The target was the PQQ enzyme-like repeat protein from Sulfurisoma sediminicola, possibly a single domain of it.

Target sequence: MFMFLLLDTRTGQITQVQWNIETEKRFTEPLNLKPLVADGKPGRFTLYPTQNVYTFILLDQVSGNSWQVQWGKNPLITPIN

Starting antibody Fv (heavy chain H: and light chain L:, each numbered sequentially; target residues take no prefix): VH: QVQLVQSGAEVKKPGSSVKVSCKASGGSINDLPISWVRQAPGQGLEWMGWIVPMLDEINYAQKFQGRVIITADESSNTAYMELNSLKSEDTAVYYCAKLMMIVEGTAIVIYLAPFDIWGQGTMVTVSS VL: DIVLTQTPLSLPVSLGDQASISCRSSQSLVNILGDNSLHWYLQKPGQSPKLLIYKASNRASGVPDRFSGSGSGTDFTLKISRVEAEDLGVYFCSQLSESDRVTFGAGTKLELK

Predicted starting complex, target first:
Amino acid sequence: MFMFLLLDTRTGQITQVQWNIETEKRFTEPLNLKPLVADGKPGRFTLYPTQNVYTFILLDQVSGNSWQVQWGKNPLITPIN
Amino acid sequence: QVQLVQSGAEVKKPGSSVKVSCKASGGSINDLPISWVRQAPGQGLEWMGWIVPMLDEINYAQKFQGRVIITADESSNTAYMELNSLKSEDTAVYYCAKLMMIVEGTAIVIYLAPFDIWGQGTMVTVSS
Amino acid sequence: DIVLTQTPLSLPVSLGDQASISCRSSQSLVNILGDNSLHWYLQKPGQSPKLLIYKASNRASGVPDRFSGSGSGTDFTLKISRVEAEDLGVYFCSQLSESDRVTFGAGTKLELK
Repeated sequence: MFMFLLLDTRTGQITQVQWNIETEKRFTEPLNLKPLVADGKPGRFTLYPTQNVYTFILLDQVSGNSWQVQWGKNPLITPIN
Repeated sequence: QVQLVQSGAEVKKPGSSVKVSCKASGGSINDLPISWVRQAPGQGLEWMGWIVPMLDEINYAQKFQGRVIITADESSNTAYMELNSLKSEDTAVYYCAKLMMIVEGTAIVIYLAPFDIWGQGTMVTVSS
Repeated sequence: DIVLTQTPLSLPVSLGDQASISCRSSQSLVNILGDNSLHWYLQKPGQSPKLLIYKASNRASGVPDRFSGSGSGTDFTLKISRVEAEDLGVYFCSQLSESDRVTFGAGTKLELK
């Protein structure tokens, strides 16, 4: 089982993608449906790991805003500032 | 540090069932991928299946499909393995073990790897 | 199923000897990330297995540097540079496949002559 966290660095949208060689074990789930910004450029958003394997920090390098990102069965993105 | 403590030894009759518990401390069971592995007397290790509670995923070895039920209970912080329709060849020490989760690269990939923490084992004896 | 074949099944040694254990896989163990999904465990008498080496060559926490793992694809080796009494027991290789299946080698018993 492999889990990919795919970040659109323009919009801050994150998708979790589970891969397995067996097709029935694959799935894709967006964590946020809406872009966080309208006119983002490539590289605006960056995802950083934490010591909790289920938790990442999403940073908007233009505004300085950040979000806590949780992946898994109940994924969510919540503002920090 | 995460620790796994298993239930005590059991003696069972053929055709019955056994349910072995694996209590976690130092972490939440919901964060722990738990695998079950058995070892018959004088024999090697045999994988039975795992549960990944954070993903609601359960995966059984083909040999045990239909006879084994693996669960996790957040309220008791405990994983369980139930083996049904017991036979004498099911006599073994049953281990729970935590799978290591590895995070690699800036394009984040998270995956399961080896068993880094093992319970002490539970002897199950099946005899008529 | 991926079959892991360990040799030898029994390895008599004297303390201070170098020891070498082989694990051969029926299929390549290189995963989609390019890592070798081959791991080594030691089970001391009366104890649970303990992780020694993961992804072919990475020592687990607290494992002495006299243990080393090497190999790639289908052929893997665990070496002990100087055997100590605490190293006696059964060594298992293991793999976790990309279809989420786990198999173990039959084990190699490291024992005194």

All structures and binding effects were computed, not measured, and may be mistaken.

The first design combined H:Asp31Leu, L:Ile32Phe and L:Ser99Glu, and predicted binding was weaker. H:Leu31 in CDR-H1 still lay against Tyr54 and added a hydrogen bond through its backbone. L:Phe32 in CDR-L1 kept Phe2, Phe4 and Trp19, while L:Glu99 in CDR-L3 shifted from Glu22 to Ile21. Neighboring L:Glu98 lost Trp19 and its backbone hydrogen bond with Ile21, and H:Glu57 lost its bond to Gln18. An acid near Glu22 may have unsettled CDR-L3, though no swap was isolated.

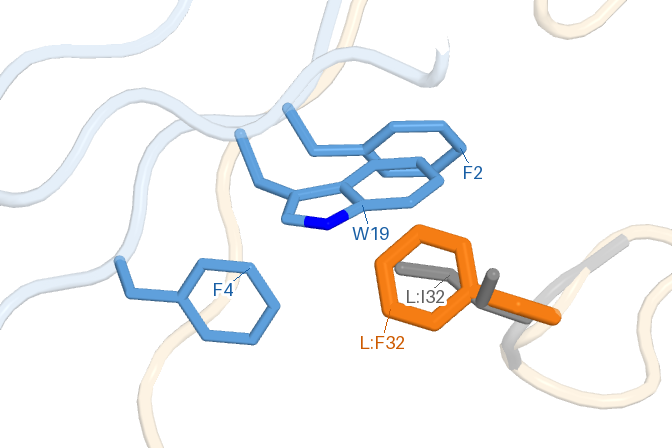
L:Ile32Phe with Phe2, Phe4 and Trp19, showing the old side chain in gray, the new one in orange and target residues in blue. Only one of the repeated predictions is pictured each time, with dashes for its possible hydrogen bonds; some don't hold up in repeat predictions, and the text doesn't count them.

H:Glu57Asn, in CDR-H2, was predicted to improve binding and gave the best design so far. The shorter, neutral side chain gave up the hydrogen bond to Gln18 and only grazed Met1. Elsewhere, H:Leu112 gained a backbone hydrogen bond with Met1 and L:Glu98 one with Asn20, while contacts with Tyr54, Met3 and Phe2 loosened. The benefit may have come indirectly, from better seating of the loops.

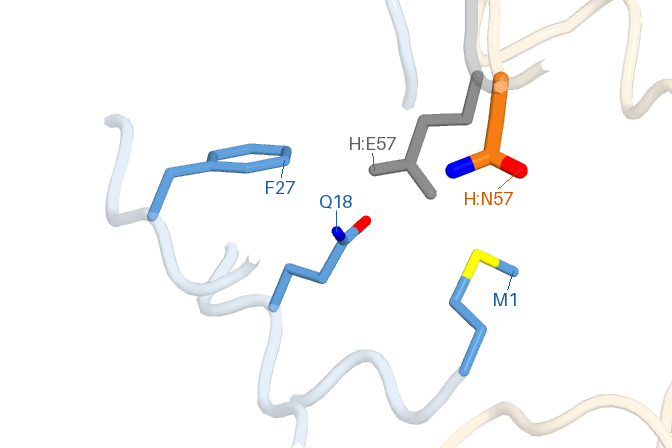
H:Glu57Asn with Met1, Gln18 and Phe27.

Pairing H:Asn30Ser with L:Ser99Lys was predicted to impair binding. H:30 had no lasting target contact in either form. L:Lys99 left Glu22, forming no salt bridge, and just brushed Ile21. The backbone hydrogen bonds from L:Glu98 to Asn20 and Ile21 disappeared, as did that from H:Leu112 to Met1. Both charges tried at L:99 thus coincided with loss of the Ile21 bond, suggesting that length mattered more than sign.

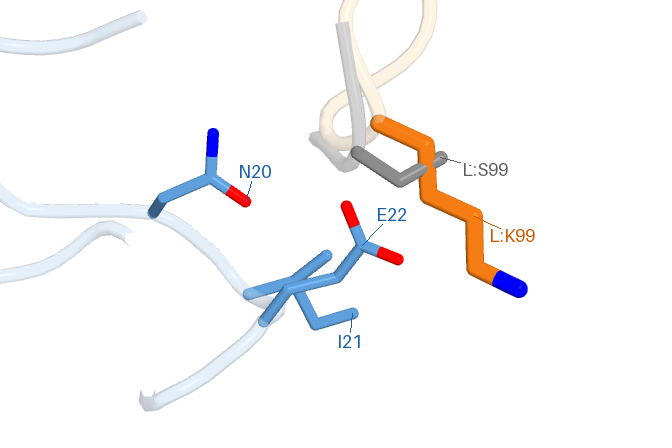
L:Ser99Lys with Asn20, Ile21 and Glu22.

With L:Glu98Asp alone, predicted binding was about the same, and the swap was set aside. The shorter acid kept Trp19, Ile21 and the backbone bonds to Asn20 and Ile21, and also touched Phe2. Bonds made by the main chain presumably cared little about one methylene.

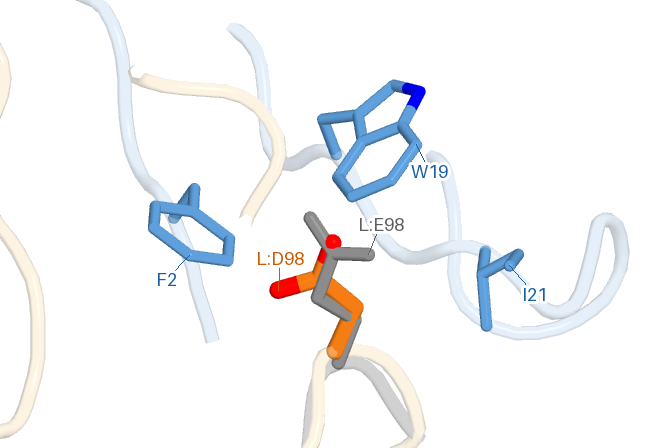
L:Glu98Asp with Phe2, Trp19 and Ile21.

H:Ile108Leu and H:Tyr111Gln, both in CDR-H3, left the modelled interaction essentially unchanged and were not kept. H:Leu108 retained Leu47, Phe56 and the backbone bond with Leu5, but no longer nestled against Leu5. H:Gln111 met Phe2 as the tyrosine had, so a ring seemed dispensable there. New contacts from H:Ile110 to Val53 and L:Glu98 to Phe2 may have offset any loss.

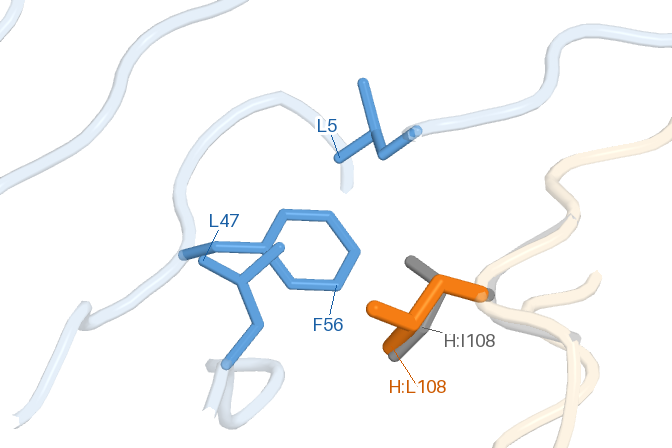
H:Ile108Leu with Leu5, Leu47 and Phe56.

The calculation disfavored H:Ile110Gln with H:Tyr111Phe. H:Ile110 had sat among Leu5, Phe56 and Trp71, its backbone bonded to Met3. The glutamine abandoned all of these for Phe2, while H:Phe111 moved from Phe2 to Met1 and Trp71 and bonded to the Met1 backbone. The Leu5 backbone bond passed from H:Ile108 to H:Ala107. CDR-H3 had apparently slipped along the target strand, plausibly because a polar amide suited the hydrophobic patch poorly.

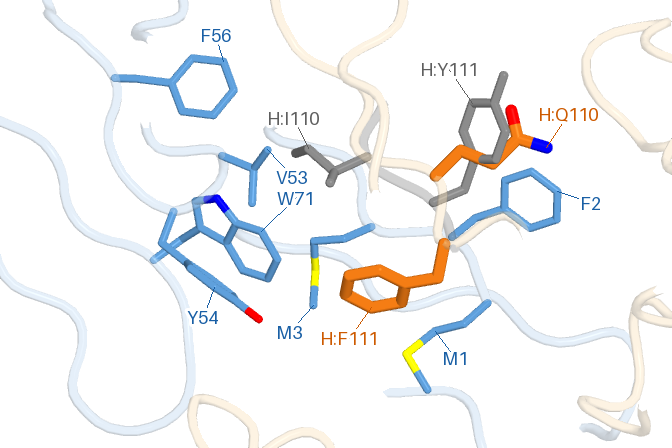
H:Ile110Gln and H:Tyr111Phe with Met1, Phe2, Met3, Val53, Tyr54, Phe56 and Trp71.

A design carrying H:Ile110Tyr, L:Ile32Val and L:Arg101Thr was predicted to diminish binding. H:Tyr110 preserved the Met3 bond, Phe56 and Trp71, and reached Val53, hydrogen bonding to its backbone. However, it lost Leu5, and H:Val103 lost Phe56, perhaps crowded out by the ring. L:Val32 kept Phe2 and Trp19, and L:Thr101 gave up only a faint contact with Glu22. The heavy-chain swap was a plausible but unproven cause.

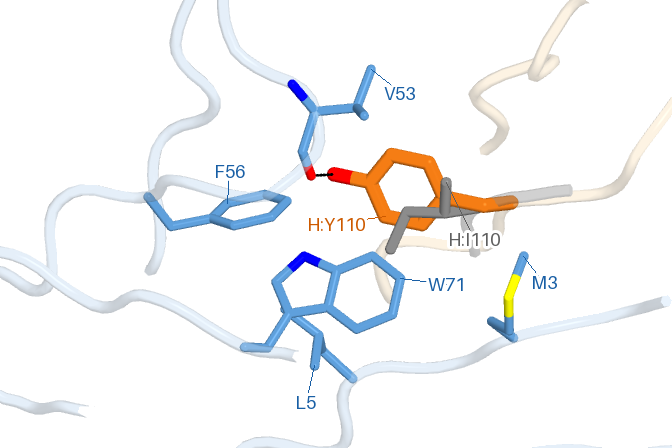
H:Ile110Tyr with Met3, Leu5, Val53, Phe56 and Trp71.

With L:Ile32Arg, L:Leu33Arg and L:Asp100Glu, the modelled interaction got weaker. Both arginines stayed on Phe2, and L:Arg32 on Trp19, placing charge where aliphatic groups had covered aromatic rings. L:Glu100 kept the Asn20 hydrogen bond and gained a salt bridge with Lys25, but lost the bond to the Met1 backbone. The backbone bonds of H:Leu112 and L:Glu98 also went, and the salt bridge evidently did not compensate.

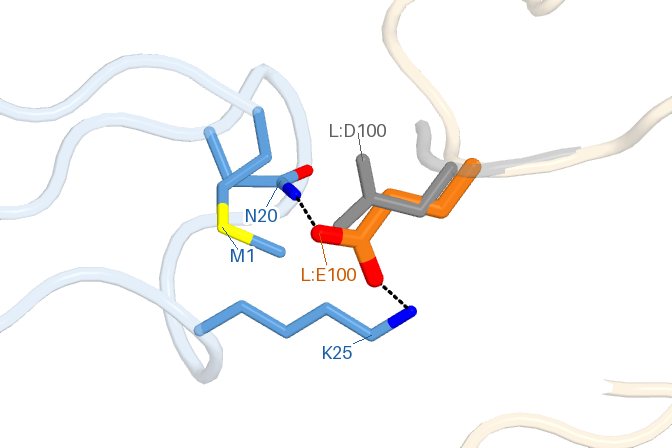
L:Asp100Glu with Met1, Asn20 and Lys25.

H:Asp31Leu, H:Thr106Pro and L:Glu98Asp together were predicted to boost binding, and this became the best design so far. H:Asp31 had only skimmed Asn52 and Tyr54, whereas leucine rested on Tyr54, a natural partner for a nonpolar side chain. H:Pro106, like the threonine, made no persistent contact, but may have stiffened CDR-H3. L:Asp98 added Phe2 and held the Ile21 bond, although its Asn20 bond and one from H:Pro53 to Lys73 lapsed. Since L:Glu98Asp had been neutral alone, the heavy-chain swaps were likelier contributors.

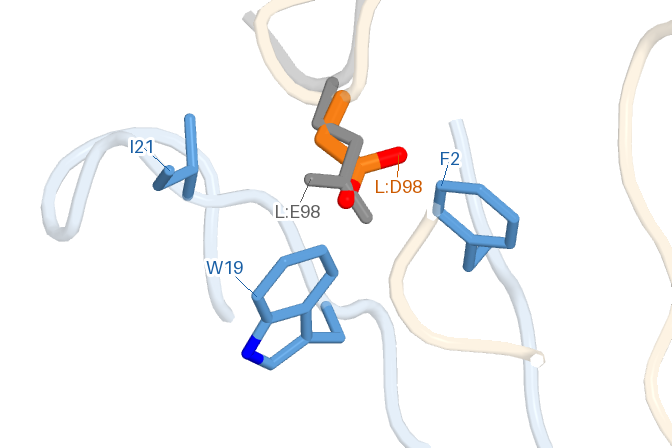
L:Glu98Asp with Phe2, Trp19 and Ile21.

After H:Leu55Tyr, L:Ile32Tyr and L:Asp100Asn, predicted binding was far weaker. The complex could not be placed reliably, so no new contacts could be read. H:Leu55 had fitted among Met1, Tyr54, Trp71 and Gly72, and L:Ile32 against Phe2 and Trp19; tyrosines may have been too bulky for these sites. Removing the charge at L:100 could also have weakened its bonds to Met1 and Asn20.

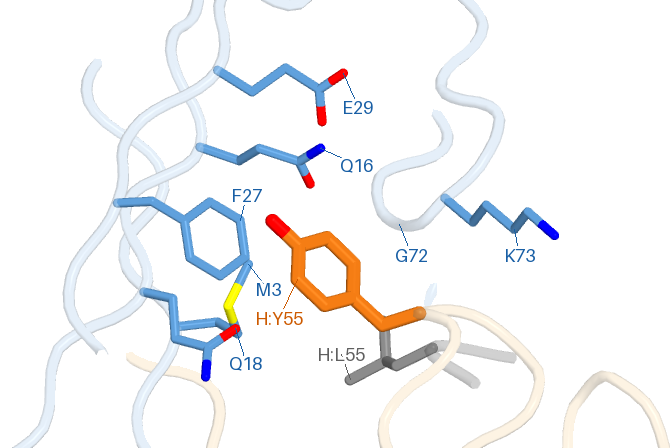
H:Leu55Tyr with Met3, Gln16, Gln18, Phe27, Glu29, Gly72 and Lys73.

The combination of H:Asp56Gln, L:Ile32Trp and L:Asp100Val was strongly disfavored by the calculation, again leaving no trustworthy binding geometry. Glutamine could not reproduce the salt bridge from H:Asp56 to Lys73, nor valine the side-chain hydrogen bonds of L:Asp100. This design shared with the previous one a large ring at L:32 and loss of the acid at L:100, but their effects could not be separated.

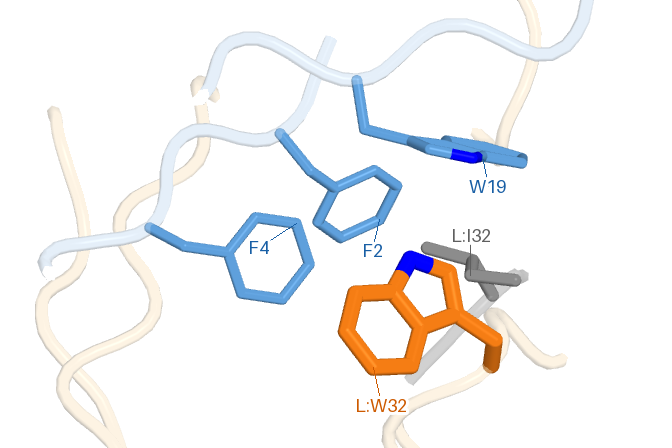
L:Ile32Trp with Phe2, Phe4 and Trp19.

With H:Ala107Gly and L:Ser99Gly, predicted binding was stronger, and both joined the best design so far. H:107 remained without a stable target contact. L:Gly99 traded the serine's contact with Glu22 for light touches on Asn20, Ile21, Glu22 and Lys25. Glycine may have let CDR-L3 settle against this loop, consistent with the poorer designs carrying glutamate or lysine there, though added freedom in CDR-H3 could also have helped.

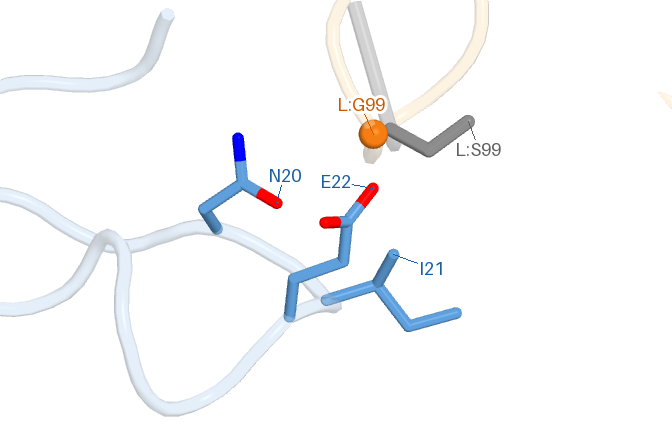
L:Ser99Gly with Asn20, Ile21 and Glu22.

The calculation favored L:Asp35Asn in CDR-L1 with L:Asn58Asp in CDR-L2, and both were carried forward. Neither position engaged the target consistently before or after, and net charge was unchanged. The contacts did not explain the gain.

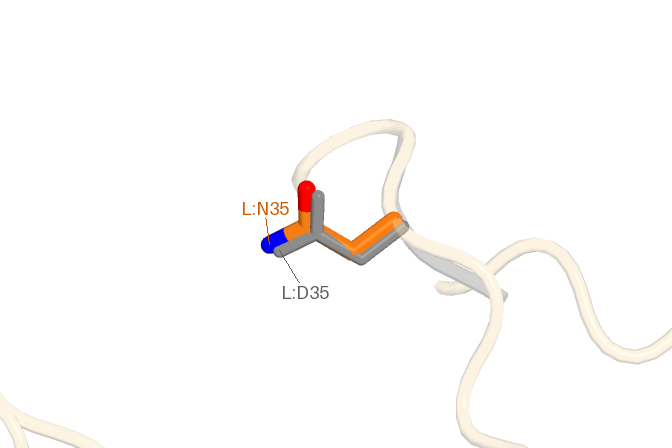
L:Asp35Asn, with no target residue near enough to draw.

H:Pro114Ala was predicted to improve binding and was added to the best design so far. Neither residue held a contact with the target, so there was no direct explanation. Releasing the proline's constraint near the base of CDR-H3 might have eased the loop into its bound shape.

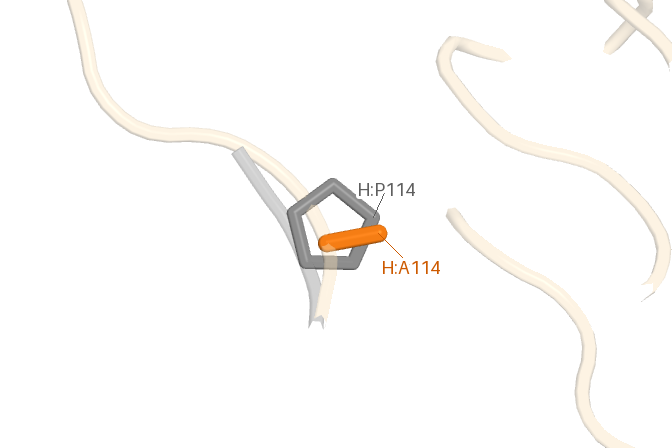
H:Pro114Ala, with no target residue close enough to show.

With H:Asp56Ser, H:Ile108Leu and L:Leu33Ser, the modelled interaction got weaker. H:Ser56 made a hydrogen bond to Lys73 in place of the salt bridge. L:Ser33 hardly reached Phe2, where leucine had covered Phe2 and Phe4. H:Leu108 again kept Leu47, Phe56 and the Leu5 backbone bond while losing its nonpolar contact with Leu5. As that swap had appeared in a neutral design, the serines were the likelier cause.

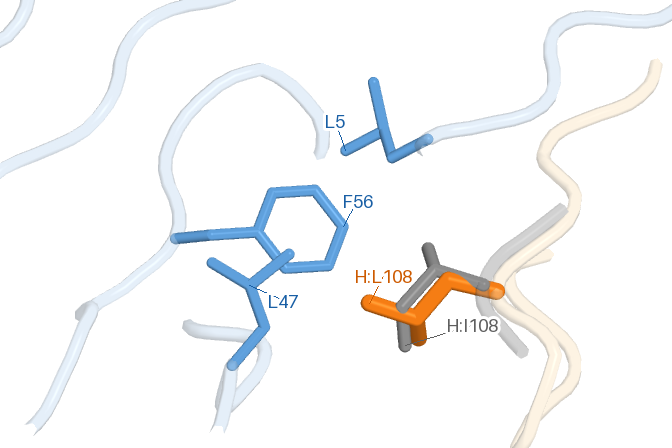
H:Ile108Leu with Leu5, Leu47 and Phe56.

The best design overall carried H:Asp31Leu, H:Glu57Asn, H:Thr106Pro, H:Ala107Gly, H:Pro114Ala, L:Asp35Asn, L:Asn58Asp, L:Glu98Asp and L:Ser99Gly. Its predicted binding was far stronger than at the start, with a confidently modelled interface.

Final sequence: VH: QVQLVQSGAEVKKPGSSVKVSCKASGGSINLLPISWVRQAPGQGLEWMGWIVPMLDNINYAQKFQGRVIITADESSNTAYMELNSLKSEDTAVYYCAKLMMIVEGPGIVIYLAAFDIWGQGTMVTVSS VL: DIVLTQTPLSLPVSLGDQASISCRSSQSLVNILGNNSLHWYLQKPGQSPKLLIYKASDRASGVPDRFSGSGSGTDFTLKISRVEAEDLGVYFCSQLSDGDRVTFGAGTKLELK

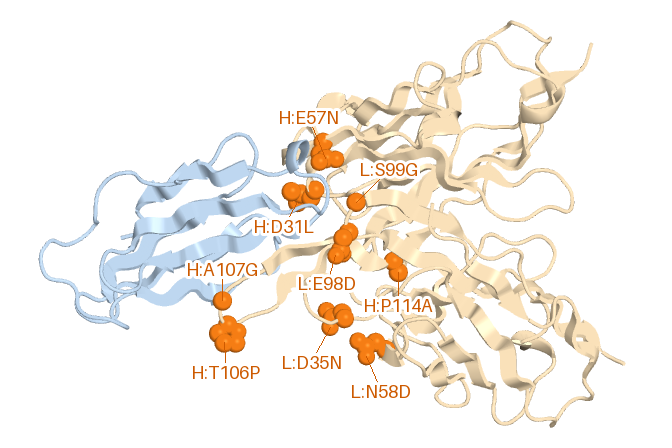
The final complex, with the target in pale blue, the binder in pale orange and side chains that differ from the start as orange spheres.

The predictions favored a CDR-H3 paired backbone to backbone with Met3 and Leu5, with aliphatic side chains at H:108 and H:110 covering Leu5, Leu47, Phe56 and Trp71. Nonpolar H:Leu31, H:Met54, H:Leu55, H:Met101 and H:Val103 surrounded Val53, Tyr54 and Trp71, while L:Ile32 and L:Leu33 covered Phe2, Phe4 and Trp19. The favored designs kept aspartate at H:56 for Lys73 and at L:100 for Met1 and Asn20, and preserved the L:98 backbone bond to Ile21. Glycine suited L:99, and changes away from direct contact, such as H:Pro114Ala, also helped.

The predictions disfavored designs with glutamine or tyrosine at H:110, long charged residues at L:99, tyrosine at H:55, polar residues at L:33, or any tested replacement of L:Ile32, H:Asp56 or L:Asp100. These swaps all came in combinations, so each warning remained an inference.